# Mutating a minibinder against a Chitinophaga Cro/C1-type HTH protein

The target was a Cro/C1-type HTH DNA-binding domain-containing protein from Chitinophaga.

Target sequence: MAKDKRYNAIKELIERGGITDFNKIFDIMPPSTMARHLGINYNNFTKRQADCSRFTVKEIMKMAELIGVEDTLIASLLIKATKAQYNKKARSIKG

Starting binder sequence: MTEEEAEQLIVDFVESQPDDPELGELVFRVLVENGFIKDVKKARKTLKKALKAAKKAKKAANQ

The structures and binding effects described here, however plausible, were computed rather than measured.

## 1. F36→I

In the starting design, our first reference, binder loop residue F36 rested against target G18. The predicted outcome of F36→I was a large loss of binding. The variant had no reliable bound pose, perhaps because a flat ring covers the backbone at a glycine better than a short, branched side chain does.

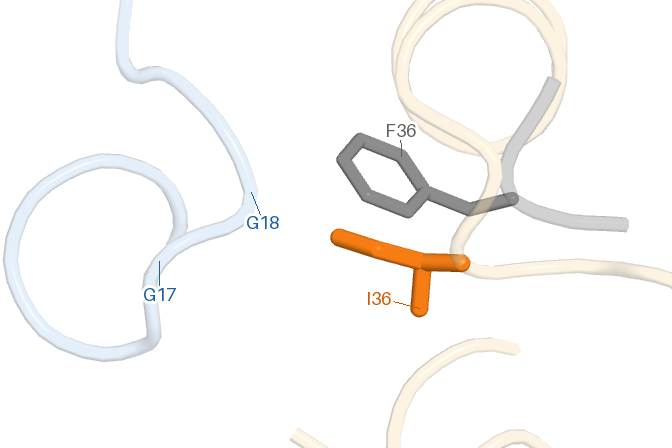
F36→I near target G17 and G18, with the old side chain gray, the new one orange and target residues blue. These views use one predicted model apiece and draw its polar contacts as dashes; the text follows the consensus of the predictions, so the two can differ.

## 2. L26→Y

L26, on the binder's second helix, lay against target R6. With L26→Y, modelled binding came out far weaker than for the reference. The binder could not be placed with confidence, so a poor fit of the larger ring is only a guess.

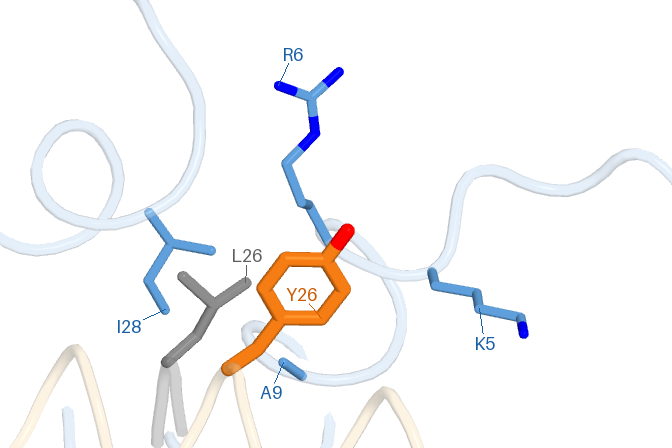
L26→Y beside target K5, R6, A9 and I28.

## 3. L9→F

L9, on the binder's first helix, touched target E12, L13 and R16. Taking on L9→F was predicted to cost binding. The ring kept those neighbours and some contacts formed elsewhere, but binder D12 lost its salt bridge to target R16, and binder F13 left target N8 and E12. The extra bulk probably shifted the helix.

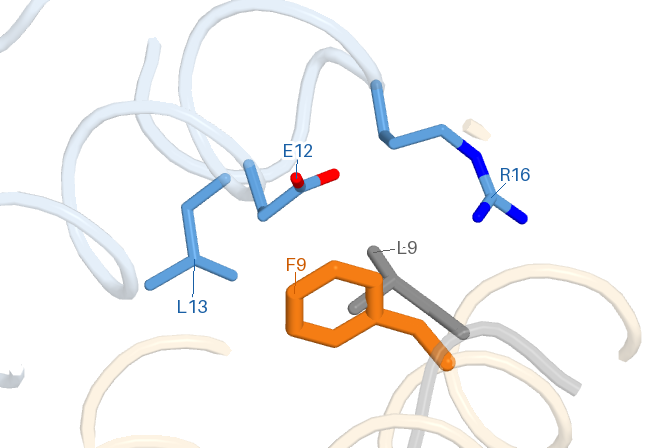
L9→F among target E12, L13 and R16.

## 4. F13→S + L23→E

Binder F13, in the first helix, covered target N8, A9 and E12, while binder L23, in the second, met target K5 and R6. Computed affinity turned out far lower, with no dependable pose. Losing nonpolar surface may have outweighed any attraction between the glutamate and those basic residues.

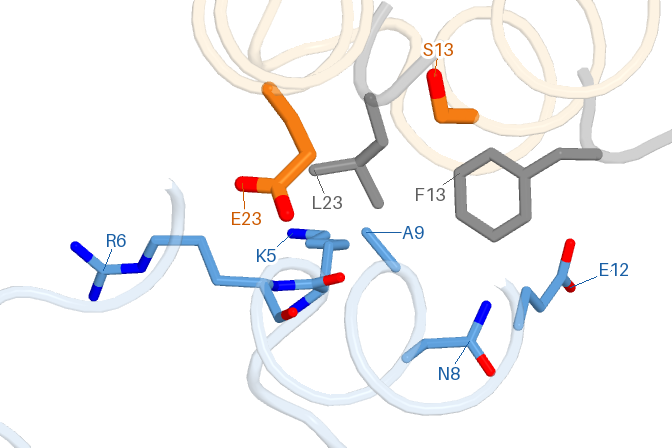
F13→S + L23→E with target K5, R6, N8, A9 and E12.

## 5. F13→V + V27→W + V30→W

Besides F13, this variant changed the binder's second helix at V27, which touched target A9 and L13, and V30, which touched target L13 and I28. Binding was expected to fall sharply relative to the reference. No convincing complex emerged. The tryptophans may have crowded target L13, though the lost phenylalanine could also be responsible.

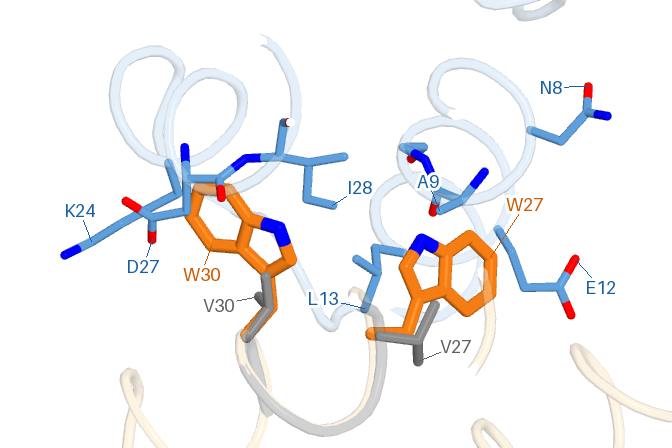
V27→W + V30→W laid onto the earlier design's pose, near target A9, L13, D27 and I28.

## 6. E33→K

Consider E33, on the binder's second helix, which sat close to the similarly charged target D27. E33→K helped predicted binding, and the variant became the reference. The lysine lay against target D27 and formed a salt bridge with it, presumably turning repulsion into attraction.

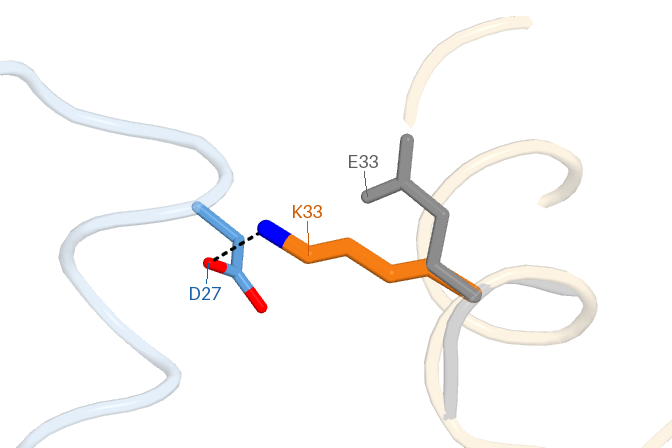
E33→K opposite target D27.

## 7. S16→K + V30→A

S16, on the binder's first helix, had no lasting target contact, while binder V30 touched target L13 and I28. The predicted outcome was an improvement, and both mutations were carried forward. Binder K16 formed a salt bridge with target E12, while the alanine only grazed target L13, D27 and I28. The charge pair is an appealing explanation, but neither mutation was tested alone.

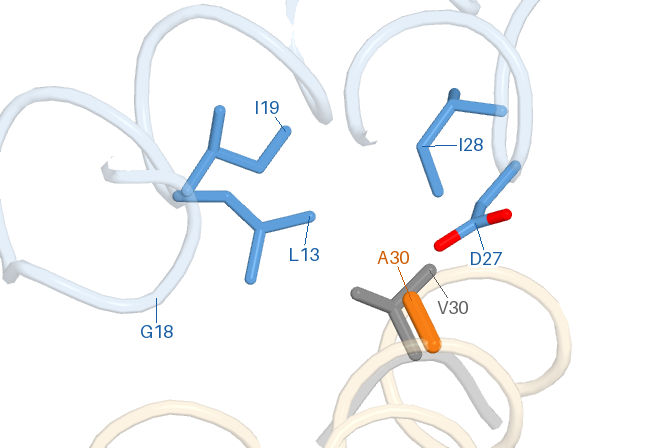
V30→A near target L13, D27 and I28.

## 8. F13→S

Binder F13 still covered target N8, A9 and E12. With F13→S alone, modelled binding came out far weaker, and no pose was trustworthy. In this setting the ring appeared to supply packing that a small polar side chain could not.

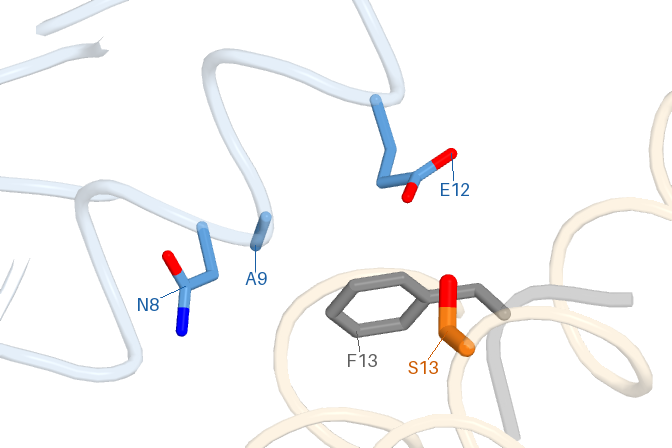
F13→S facing target N8, A9 and E12.

## 9. E5→D + L23→Y

E5, on the binder's first helix, only brushed target R16, and binder L23 lay against target K5 and R6. Adopting both mutations brought a large predicted loss and left the pose uncertain. Excess bulk at position 23 seems the likelier cause, although the shorter acid cannot be cleared.

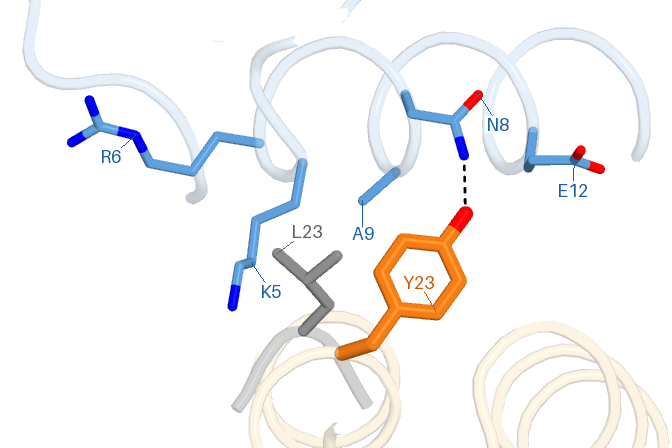
L23→Y near target K5, R6, N8 and A9.

## 10. L9→M + K16→M + L23→F

Binder L9 touched target E12, L13 and R16, binder K16 paired with target E12, and binder L23 met target K5 and R6. Computed affinity following these mutations was far lower, without a reliable complex. Methionine cannot keep the salt bridge, and either of the other changes might have disturbed packing.

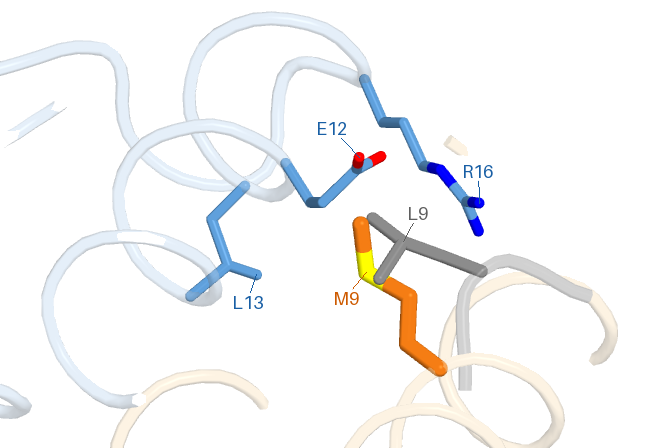
L9→M among target E12, L13 and R16.

## 11. L23→V

Here binder L23, against target K5 and R6, was shortened with no other change. Binding was expected to increase, and this variant became the reference. Valine kept the same partners, so the contacts do not explain the gain. A compact side chain may simply sit more comfortably there.

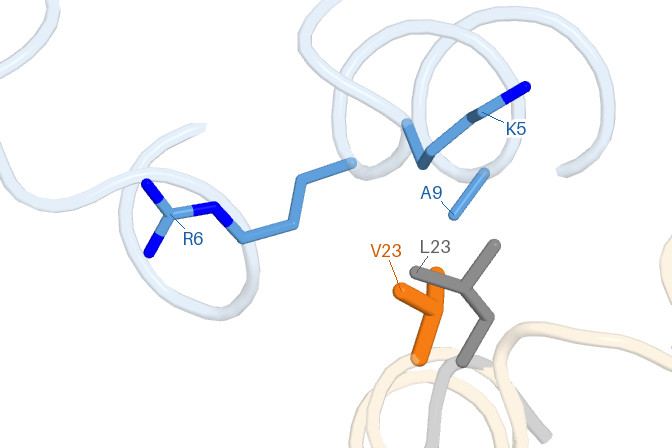
L23→V beside target K5, R6 and A9.

## 12. Q17→Y

Now take binder loop residue Q17, which touched target K5 and N8, hydrogen bonding to the backbone of the former and also to the latter. Q17→Y hurt predicted binding badly. Tyrosine kept both neighbours and the bond to target N8, but lost the backbone bond. Binder L9, V23 and V27 also came away from target E12, R6 and A9 respectively, suggesting that the ring disturbed the surrounding fit.

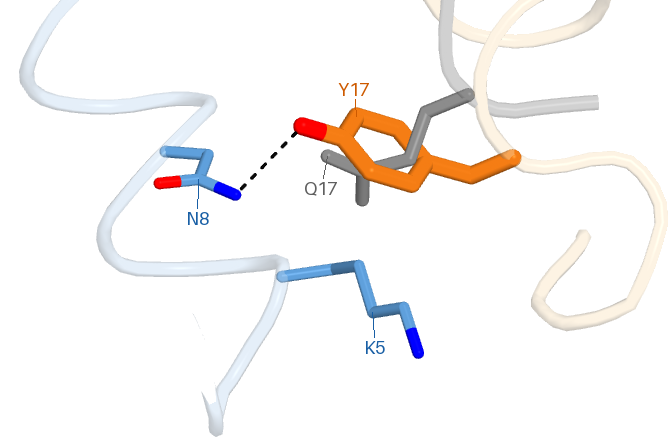
Q17→Y beside target K5 and N8.

## 13. V23→L + K33→E + K38→T

Binder V23 touched target K5 and R6, binder K33 paired with target D27, and binder loop residue K38 had no regular partner. The predicted outcome was a large loss, with no credible pose. Reversing two earlier gains probably contributed, while the effect of K38→T remained unknown.

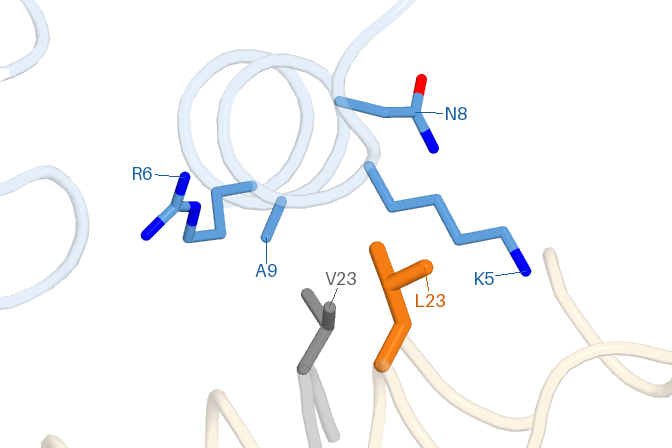
V23→L near target K5, R6, N8 and A9.

## 14. F13→I

This mutation replaced the binder's ring over target N8, A9 and E12 with a branched aliphatic group. With F13→I, modelled binding came out weaker. Isoleucine still reached target A9 and E12 but not N8, and binder L9, Q17 and V23 each lost some packing. It seemed only a partial substitute for the ring.

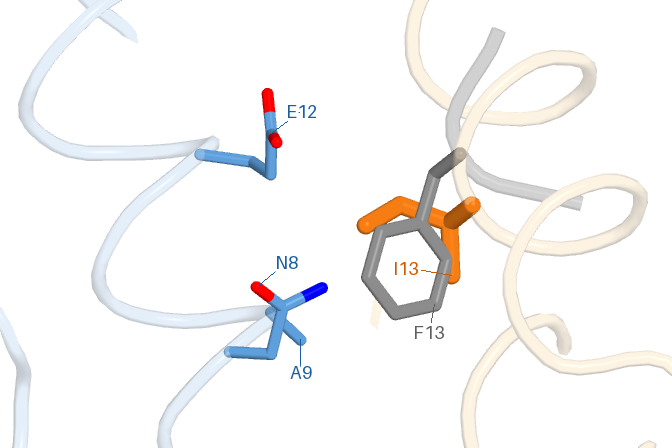
F13→I facing target N8, A9 and E12.

## 15. M1→K

The binder's N-terminal M1 rested on target G17. Taking on M1→K was predicted to weaken binding greatly, and the binder found no settled placement. The target's glycine loop may suit an uncharged side chain better, especially with positive target R16 next door.

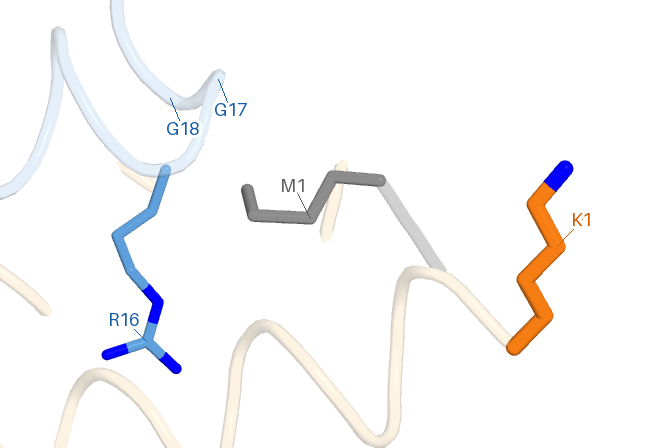
M1→K laid onto the earlier design's pose, near target R16, G17 and G18.

## 16. F13→Y + L31→D + F36→I

Binder F13 covered target N8, A9 and E12, second-helix L31 touched target L13, and binder F36 met target G18. Computed affinity turned out far lower, with no dependable pose. F36→I had already fared poorly alone, and placing aspartate against a leucine probably added a cost. The tyrosine could not be judged separately.

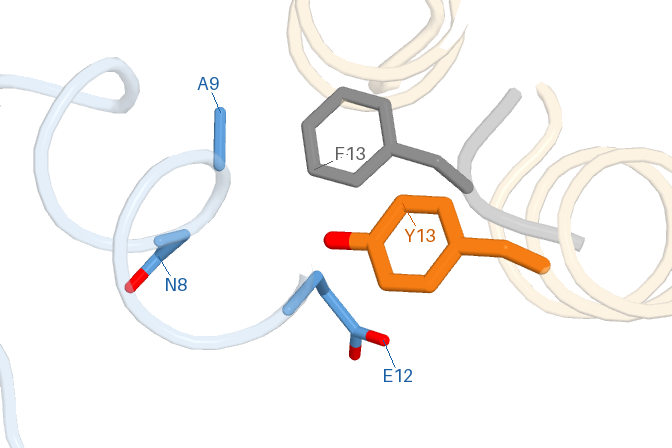
F13→Y facing target N8, A9 and E12.

## 17. N34→Q

N34, on the binder's second helix, hydrogen bonded to target K24 and D27. Once it was lengthened to glutamine, binding was expected to drop steeply. The new side chain kept the bond to target D27 and still touched target K24, but no longer bonded to it. The extra methylene may have misplaced the amide, though that is a modest change for so large a loss.

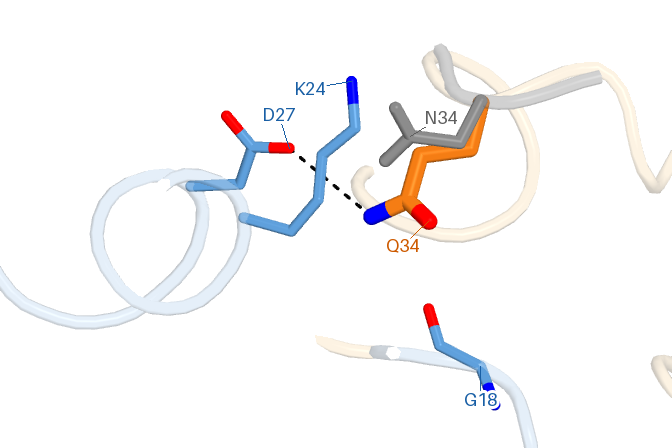
N34→Q near target G18, K24 and D27.

## 18. F13→T + A30→I + K33→Y

Turn to binder F13, over target N8, A9 and E12, binder A30, skimming target D27 and I28, and binder K33, paired with target D27. Mutating all three hurt predicted binding severely and left no reliable pose. Giving up both the phenylalanine packing and the salt bridge is a plausible cause.

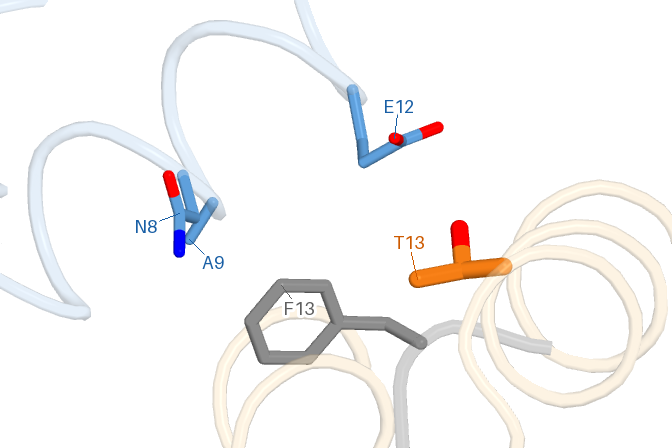
F13→T facing target N8, A9 and E12.

## 19. E7→L + F13→S + Q17→Y

E7, on the binder's first helix, had no persistent target contact. Binder F13 covered target N8, A9 and E12, and binder Q17 bonded to target K5 and N8. The predicted outcome was an improvement, and all three mutations were kept.

Binder Y17 now lay on target N8 and E12 and hydrogen bonded to the latter, which binder S13 scarcely reached. Binder M1 gained contact with target R16 and G18, while binder N34 lost its bonds to target K24 and D27. Since F13→S and Q17→Y had each been very damaging alone, the tyrosine plausibly moved into space the phenylalanine had vacated. Binder L7 made no lasting contact, but an indirect contribution cannot be excluded.

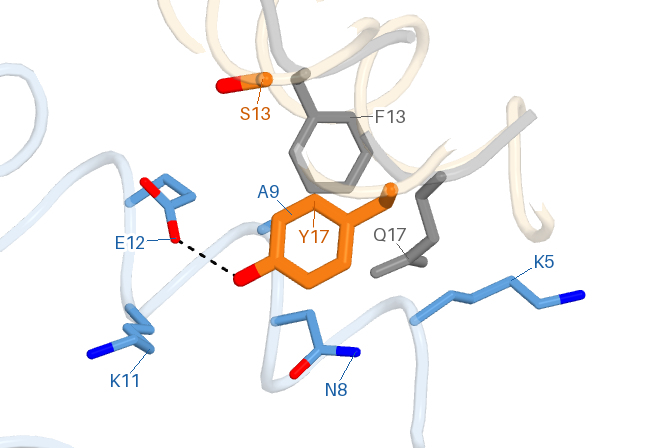
F13→S + Q17→Y with target K5, N8, A9, K11 and E12.

## The best design and what the target wants

Variant 19 was the best overall, with predicted binding far stronger than at the start. It carried E7→L + F13→S + S16→K + Q17→Y + L23→V + V30→A + E33→K.

Final sequence: MTEEEALQLIVDSVEKYPDDPEVGELVFRALVKNGFIKDVKKARKTLKKALKAAKKAKKAANQ

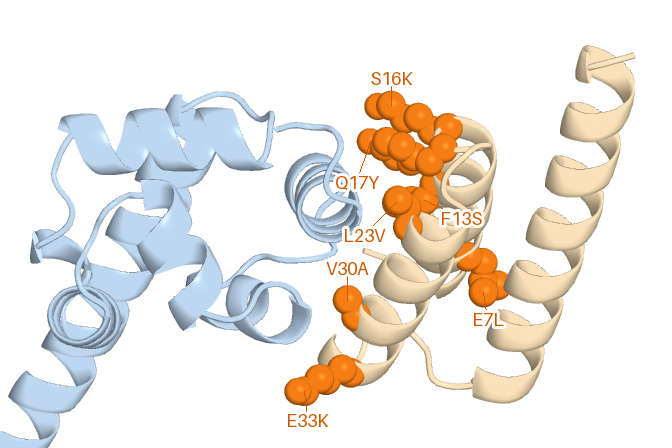
The final complex, with the target pale blue, the binder pale orange and side chains that differ from the start as orange spheres.

The predictions favor a binder that surrounds target L13 with small or medium aliphatic side chains, here L9, V27, A30 and L31. They favor a compact valine at binder position 23 and leucine at 26, against target K5 and A9, and binder M1 and F36 over the target's glycine loop. Target N8 and E12 appear to want a single aromatic ring, from either binder F13 or binder Y17 with a small residue at 13.

Around this core, the models favor complementary charges. Binder K33 opposite target D27 has the most direct support, and the final complex also paired binder D12, K16 and E22 with target R16, E12 and K5 respectively.

The predictions argue against rings at binder positions 9 and 26 (and, less certainly, 23), lysine at 1, glutamate at 33, glutamine at 34 and isoleucine at 36. They also disfavor removing the ring at 13 without supplying another, or adding one at 17 without making room.